# Reading a minibinder's interface with Prp

Our target, the ribosomal processing cysteine protease Prp from Pectinatus: MIKITVIRNSAEKVMGLLIKGHSGTGAYGSDIVCAAVSALAQSVILSLTEHVKSKTDFDIRPGYLYLTLQDQPTEITEAVFSVALLGFREIKRNNPKNVTISNSRG

Our starting binder, 80 residues in three helices: GSSSFEAFIAFLRRLLRRVEEAIKEAEENGLSEEVIEYYKAAAKFLKEMLKAAKEPRDEESLEEAFRKILRDFAKKLSKN

In silico complex, binder last:
């Protein structure tokens, strides 16, 4: 079971992600769901830190990924998360028993 | 295996289609040029991933190619 929690503020803008139940390596070759989730999470981290240069906190361990913006969301951080969410929704659509996506207020 | 790999390629194709739809919606809703350019770069990144996945290679080599393409994607965006 992979649990993806989208952390939003009161204006419904994405503040971060919490992902539980995938390995920190994500590299089990036969586990396409873990590989896809890891790829999307890595793309978010790289886009925020190297492209947007947003102040972002991470806590990444085997089976656990937590990231949060330290500044207010912007139109571009929303776009970065939007691509990842499109991917997470496609993964859930094909794996409904193994993936959950929920929202929380952060 | 090869069936997991094919499923990953199918996922990339479907995600690319959804990102291309997002580009159209962003243009129709008047989102900023910065956002539209990010979505277009994401679509290009996914196309590069699909091209790399079509080349003969083992799974470890594909993971290395994926990481390189991700880093190049982030680098190209920061130059703009």
């Amino acid at each position: 079971m992979i649990k993806i929690t989208v952390i939003r503020n009161s204006a419904e803008k994405v503040m971060g992600l919490l992902i539980k139940g995938h390995s920190g390596t994500g590299a089990y070759g036969s586990d396409i769901v873990c590989a896809a989730v890891s790829a999307l999470a890595q793309s978010v981290i790289l886009s925020l830190t190297e492209h947007v240069k947003s102040k972002t906190d991470f806590d990444i361990r085997p089976g656990y990924l937590y990231l949060t913006l330290q500044d207010q969301p912007t139109e571009i951080t929303e776009a970065v998360f939007s691509v990842a969410l499109l991917g997470f929704r496609e993964i859930k659509r094909n794996n409904p028993k193994n993936v959950t996506i929920s929202n929380s207020r952060g | 295996g090869s069936s997991s790999f094919e499923a990953f390629i199918a996922f990339l194709r479907r995600l690319l289609r959804r990102v291309e739809e997002a580009i159209k919606e962003a243009e129709e809703n008047g989102l900023s040029e910065e956002v539209i350019e990010y979505y277009k770069a994401a679509a290009k990144f996914l196309k590069e991933m699909l091209k790399a996945a079509k080349e003969p290679r083992d799974e470890e080599s594909l993971e290395e190619a994926f990481r390189k393409i991700l880093r190049d994607f982030a680098k190209k965006l920061s130059k703009n």

The site is mostly helical. The target offers nonpolar surface at Ile32, Leu46, Ile76, Ala79, Val80, Val83 and Leu86, alongside polar Ser43, Ser47 and His51 and acidic Glu75 and Glu90. Every structure and binding effect here is computed rather than measured.

## Round 1: Phe11Ala, Leu31Lys, Tyr38Phe

Problem: Is it true that these substitutions would leave binding unaffected?

Solution: No, predicted binding rises sharply. Binder Phe38 gives up a hydrogen bond to target Ser47 but still lies against target Ile76, Ala79, Val80 and Val83, a greasy patch that may prefer a ring without a hydroxyl. Binder Lys31 forms a salt bridge with target Glu75, while the smaller Ala11 keeps only target Glu90. We cannot divide the credit, and all three enter the current lead.

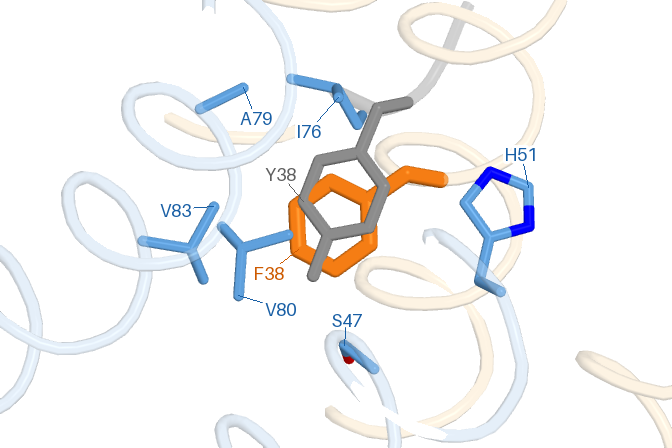
Tyr38Phe, with the old side chain gray and the new orange, among blue target residues including Ser47, Ile76 and Val83. In every panel, a dashed line is a polar contact in that particular model; the text goes by what most predictions agree on, which may be fewer bonds.

## Round 2: Leu15Glu, Glu37Ser, Leu70Ile

Problem: State whether this combination is favourable or unfavourable for binding.

Solution: Strongly unfavourable, by prediction. No reliable bound arrangement emerges, so we have only the old contacts. Binder Leu15 rests on target Leu86 and Gly87, where burying a charge is plausibly costly. The current lead stays.

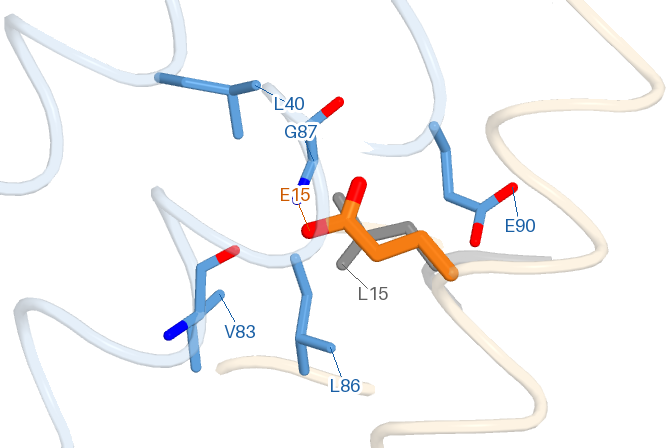
Leu15Glu beside target Leu86, Gly87 and Glu90.

## Round 3: Phe5Trp, Arg14Glu, Phe38Tyr

Problem: Could these changes cost the binder some of its grip?

Solution: Yes, the modelled grip loosens, and we discard them. In the first helix, Arg14Glu turns a salt bridge with target Glu90 into a likely repulsion, while Trp5 keeps the contact with target Ile32. Binder Tyr38 regains its hydrogen bond to target Ser47 but loses target Val83.

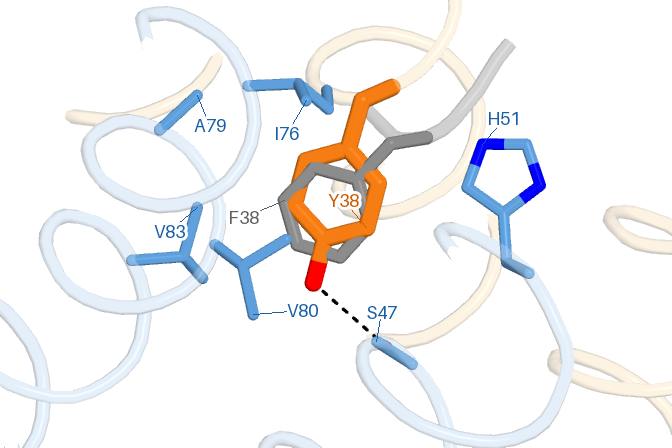
Phe38Tyr among target Ser47, Val80 and Val83.

## Round 4: Phe8Leu, Leu70Phe

Problem: Does this pair strengthen binding?

Solution: No, predicted binding gets much weaker. In the binder's third helix, Leu70 fits against target Ala39, Gln42, Ser43 and Leu46. Phenylalanine reaches target Leu40 but abandons Gln42 and Leu46, suggesting a shape mismatch. Phe8Leu also loses target Ala36. Neither is kept.

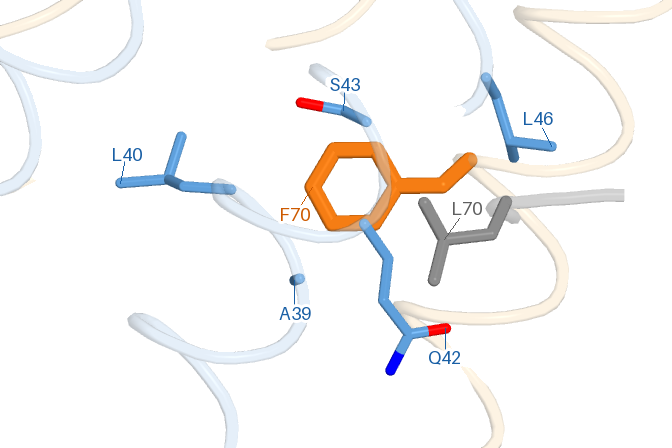
Leu70Phe beside target Leu40, Gln42 and Leu46.

## Round 5: Phe8Thr, Tyr39Phe, Glu63Gln

Problem: Explain briefly how these substitutions change binding.

Solution: They boost predicted binding and join the current lead. Binder Phe39 still covers target Ala79 and Val83, so shedding a hydroxyl may again suit this nonpolar patch. Binder Thr8 retains target Ile32, and Gln63 only grazes target Ala35. The contacts alone do not explain the gain.

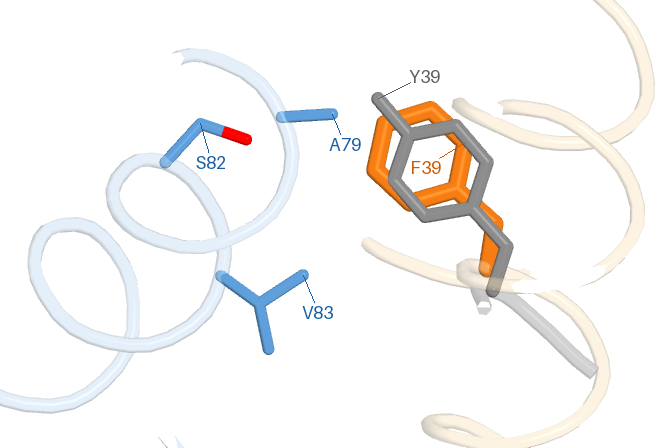
Tyr39Phe beside target Ala79, Ser82 and Val83.

## Round 6: Lys31Glu, Phe38Tyr, Phe66Ala

Problem: Is it true that binding would be indifferent to this trio?

Solution: No, computed binding drops steeply, so the current lead stands. Binder Glu31 brings negative charge near target Glu75, which also loses its hydrogen bond with binder Ser32. Phe66Ala removes a contact with target Ala35. Binder Tyr38 bonds to target Ser47 without rescuing the design.

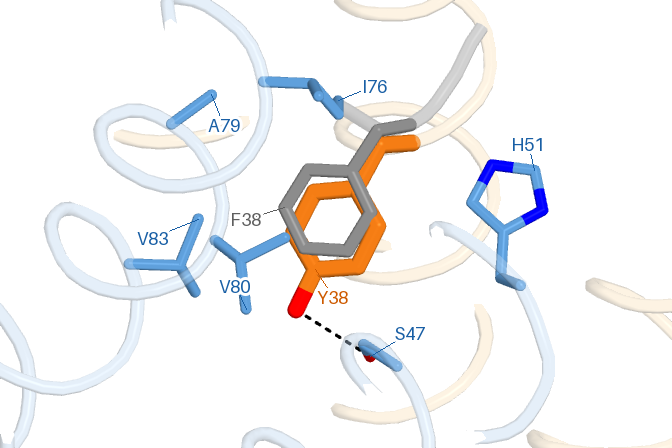
Phe38Tyr among target Ser47, Ile76 and Ala79.

## Round 7: Gly1His, Leu70His

Problem: Are these histidines favourable or unfavourable?

Solution: Very unfavourable for predicted binding, and both are dropped. Binder position 1 makes no lasting target contact either way, so suspicion falls on His70. This polar ring only skims target Ala39, Gln42, Ser43 and Leu46, where leucine sits snugly.

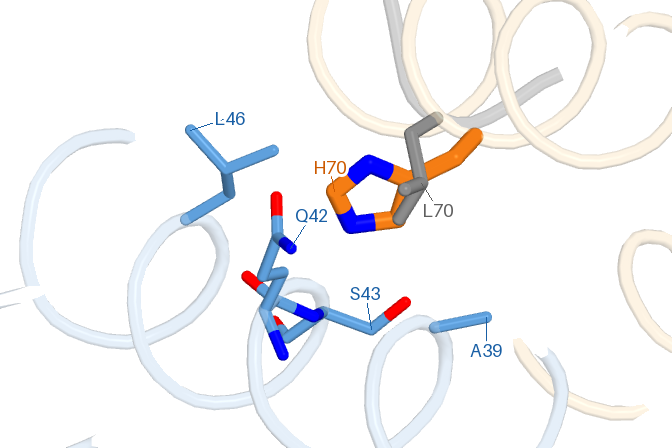
Leu70His beside target Ala39, Gln42, Ser43 and Leu46.

## Round 8: Thr8Leu, Ala11Phe, Ser78Arg

Problem: Could these larger side chains loosen the grip?

Solution: Yes, the modelled grip loosens greatly, despite a salt bridge from binder Arg78 to target Glu50. Binder Leu8 keeps target Ile32 and Phe11 adds target Gly87, but binder Ala7, Arg14 and Leu15 each lose a contact. Perhaps the bulk displaces the first helix. We keep none.

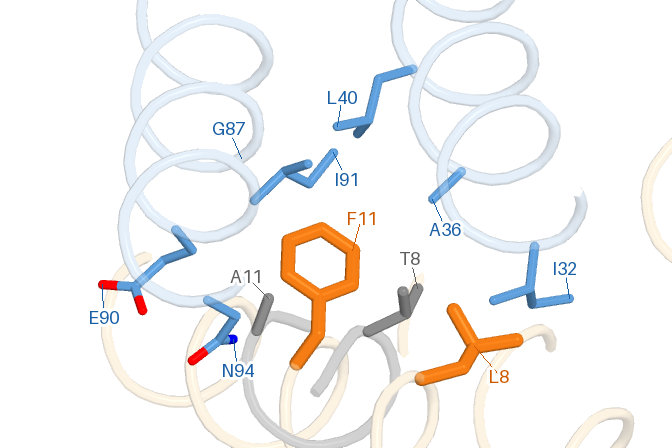
Ala11Phe and Thr8Leu near target Ile32, Gly87 and Glu90.

## Round 9: Glu34Gln, Lys44Pro

Problem: Do these second-helix substitutions strengthen binding?

Solution: Yes, predicted binding strengthens, and both join the current lead. Binder Gln34 keeps target Ile76 and adds packing and a backbone hydrogen bond with target His51. A neutral amide may settle here more easily than a carboxylate. Binder Pro44 has no stable target contact, although proline could reshape the helix.

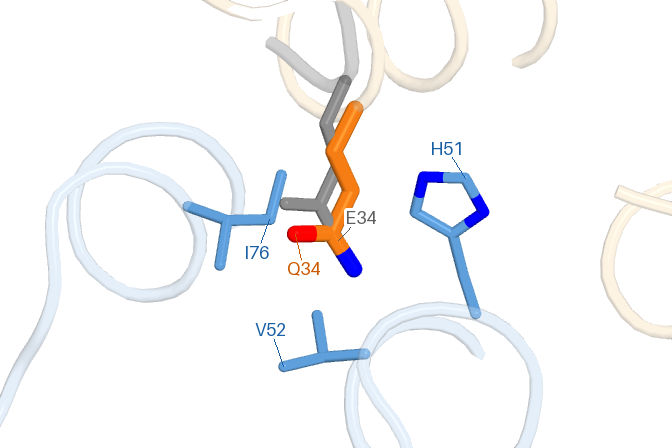
Glu34Gln beside target His51, Val52 and Ile76.

## Round 10: Lys31Ala, Val35Leu, Leu77Phe

Problem: How does this set change binding?

Solution: It erodes predicted binding and is set aside. Binder positions 35, 38 and 39 all lose target Ala79, as though the longer Leu35 props the second helix away. Binder Phe77 loses target Ser47, while Ala31 surrenders only a faint contact with target Glu75.

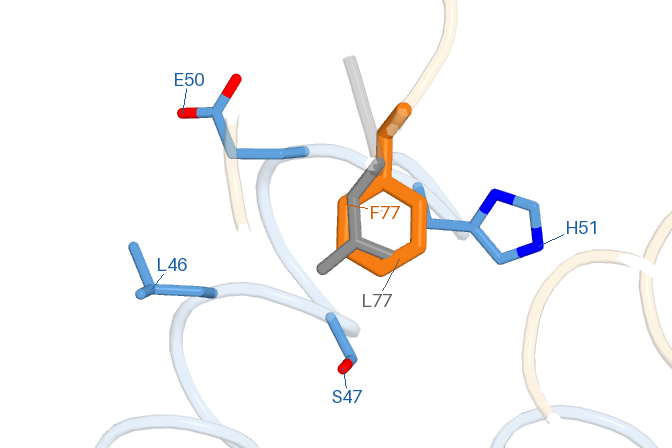
Leu77Phe beside target Ser47, Glu50 and His51.

## Round 11: Ala11Phe, Phe38Tyr, Ser78Arg

Problem: Is it true that this combination leaves binding unaffected?

Solution: No, binding is expected to drop, so we retain the current lead. Binder Phe11 reaches target Ala36, and Arg78 leans on target Glu50. Binder Tyr38 again bonds to target Ser47, but both it and Leu15 lose target Val83, possibly a poor trade.

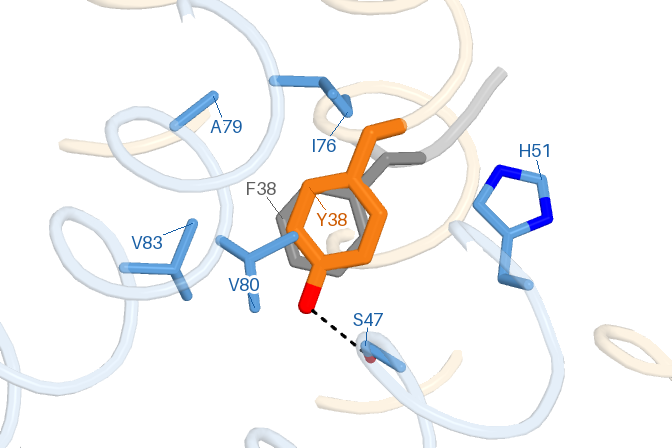
Phe38Tyr among target Ser47, His51 and Val83.

## Round 12: Leu46Ala, Ala53Val, Leu77Ile

Problem: State whether these aliphatic swaps are favourable or unfavourable.

Solution: Neither; the prediction looks neutral, and they are not carried forward. Binder Ile77 preserves leucine's contacts, adding target Leu46 and a backbone hydrogen bond to target His51. Binder Val53 meets target Ile32, and Leu46Ala removes only marginal contacts. Losses at binder Leu15 and Gln34 may offset the gains.

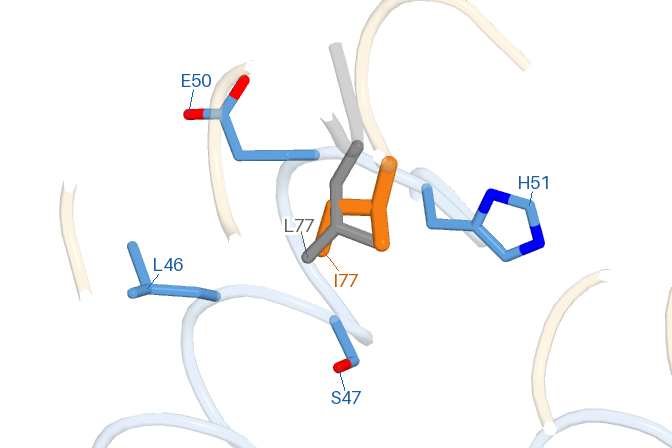
Leu77Ile beside target Leu46, Ser47 and His51.

## Round 13: Leu15His, Arg18Ala, Glu59Lys

Problem: Could these substitutions cost some grip?

Solution: No, the modelled grip stays about the same, and the current lead remains. Binder His15 keeps leucine's packing and hydrogen-bonds to the target backbone at Val83 and Gly87. That may compensate for Arg18Ala losing a salt bridge to target Glu90 and Glu59Lys losing target Asp31.

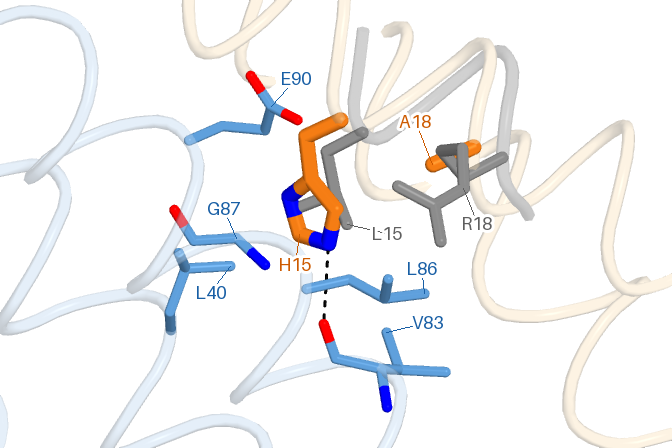
Leu15His and Arg18Ala near target Val83, Gly87 and Glu90.

## Round 14: Arg14Ser, Phe73Leu, Asn80Asp

Problem: Does this trio strengthen binding?

Solution: No, computed binding gets far weaker, and we discard it. Local contacts explain little: binder Ser14 still touches target Glu90, Leu73 adds target Leu46, and Asp80 loses only a brush with target His51. Elsewhere, binder Leu15 parts from target Val83, and binder Gln34 from target His51.

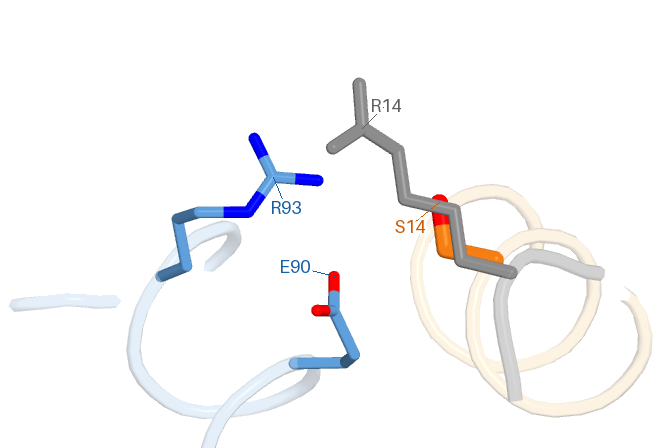
Arg14Ser beside target Glu90 and Arg93.

## Round 15: Thr8Glu, Gln34Phe, Gln63Glu

Problem: Explain what these changes do to binding.

Solution: They severely erode predicted binding and are dropped. Binder Phe34 keeps its packing but loses the backbone hydrogen bond to target His51. Binder Glu8 bonds to target Asn95 yet puts charge against nonpolar target Ile32 and Val33, probably at a cost. Binder position 63 remains off the target.

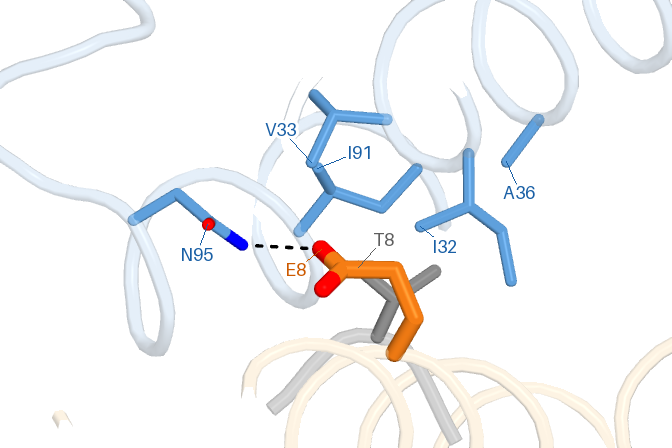
Thr8Glu beside target Ile32, Val33 and Asn95.

## Round 16: Phe39Glu, Leu77Phe, Asn80Val

Problem: Would binding come through these substitutions unaffected?

Solution: No, predicted binding falls sharply, and we keep none. Binder Glu39 loses target Val83 and scarcely reaches target Ala79; a carboxylate seems ill suited to that surface. Binder Phe77 holds only target His51, and Val80 finds no lasting partner.

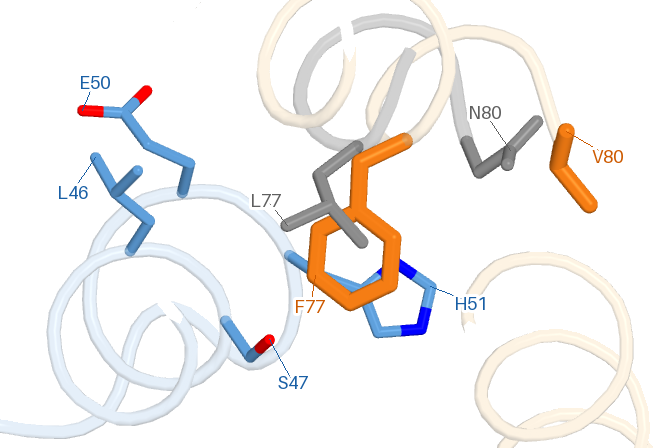
Leu77Phe and Asn80Val near target Ser47, Glu50 and His51.

## Round 17: Leu77Thr, Ser78Asn

Problem: Is this polar pair favourable or unfavourable?

Solution: Highly unfavourable in the prediction, so the current lead holds. Binder Thr77 keeps target His51 but loses Ser47 and Glu50, perhaps because it is too short. Binder Asn78 gains a hydrogen bond to target Lys53, apparently too little compensation.

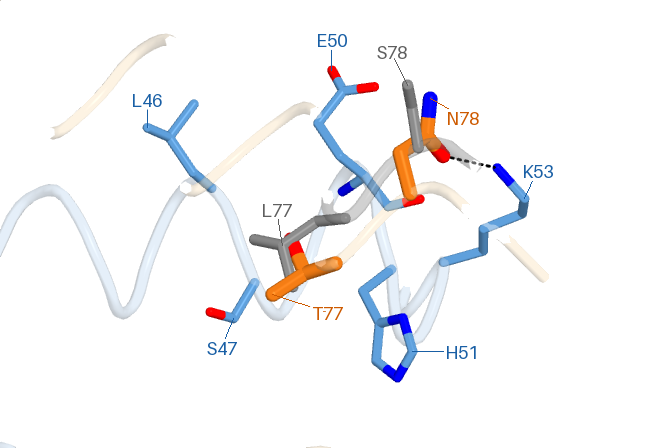
Leu77Thr and Ser78Asn near target Glu50, His51 and Lys53.

## Round 18: Ala11Val, Val19Ile, Ala74Leu

Problem: Could this added bulk cost the binder some grip?

Solution: Yes, the modelled grip loosens greatly, and the set is dropped. All three positions keep their partners, and binder Val11 adds target Asn94. However, binder Ala7 loses that same residue and Leu15 loses target Val83, which suggests crowding.

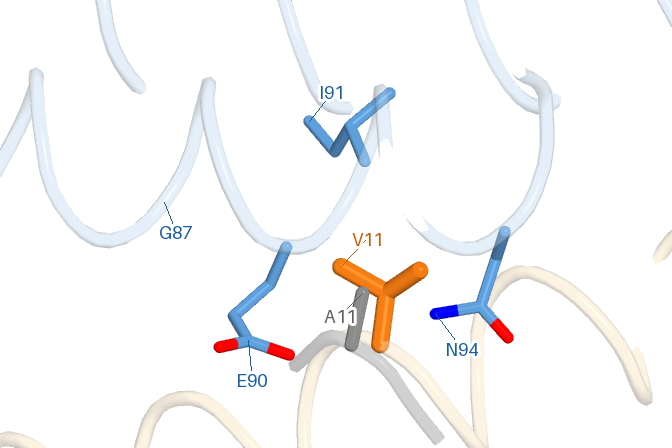
Ala11Val beside target Glu90, Ile91 and Asn94.

## Round 19: Ala7Met, Leu15Phe, Phe73Trp

Problem: Do these substitutions strengthen binding?

Solution: No, predicted binding is much weaker, and none is kept. Binder Met7 and Trp73 find no new partners. Binder Phe15 adds target Glu90, but Val19 loses target Val83 and Gln34 loses target His51. The larger residues may unseat their neighbours.

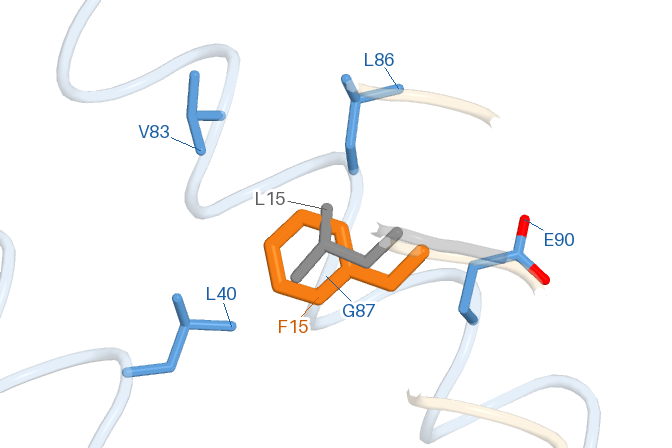
Leu15Phe among target Leu40, Val83, Leu86 and Glu90.

## The resulting design

The best design is the one from round 9: GSSSFEATIAALRRLLRRVEEAIKEAEENGKSEQVIEFFKAAAPFLKEMLKAAKEPRDEESLQEAFRKILRDFAKKLSKN

It carries Phe8Thr, Phe11Ala, Leu31Lys, Glu34Gln, Tyr38Phe, Tyr39Phe, Lys44Pro and Glu63Gln. Its interface is confidently modelled, and it is predicted to bind far better than the start.

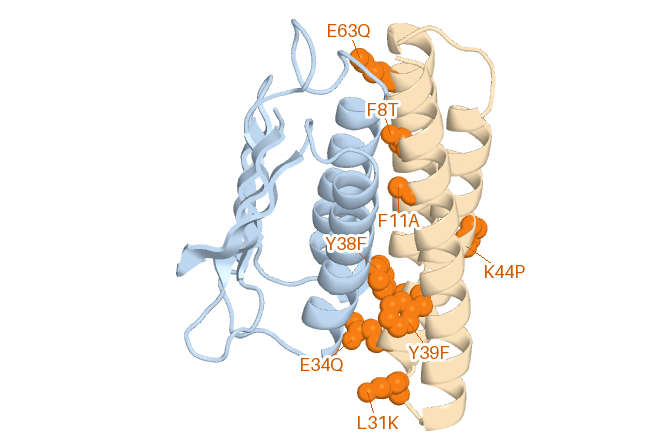
The final complex, target pale blue and binder pale orange, with side chains that differ from the start as orange spheres.

## What does Prp want from a binder?

Because the substitutions come in groups, preferences at single positions are inferences. The predictions favour phenylalanine at binder positions 38 and 39, over the nonpolar patch around target Ala79 and Val83. Every return to Tyr38 accompanies a setback, despite its hydrogen bond. Nearby, they favour compact Val35, and Gln34 against target His51.

Along the target helix from Ala39 to His51, they favour binder Leu70, with leucine or isoleucine at 77. In the binder's first helix, they favour small residues at 8 and 11 and leucine at 15, where histidine also appears tolerated.

They disfavour acidic side chains facing target Glu75, Glu90 or the nonpolar patches, and extra bulk at binder positions 11, 35 and 74. Phenylalanine in place of binder Leu15, Leu70 or Leu77 accompanies weaker predicted binding every time, suggesting that fit matters more here than size.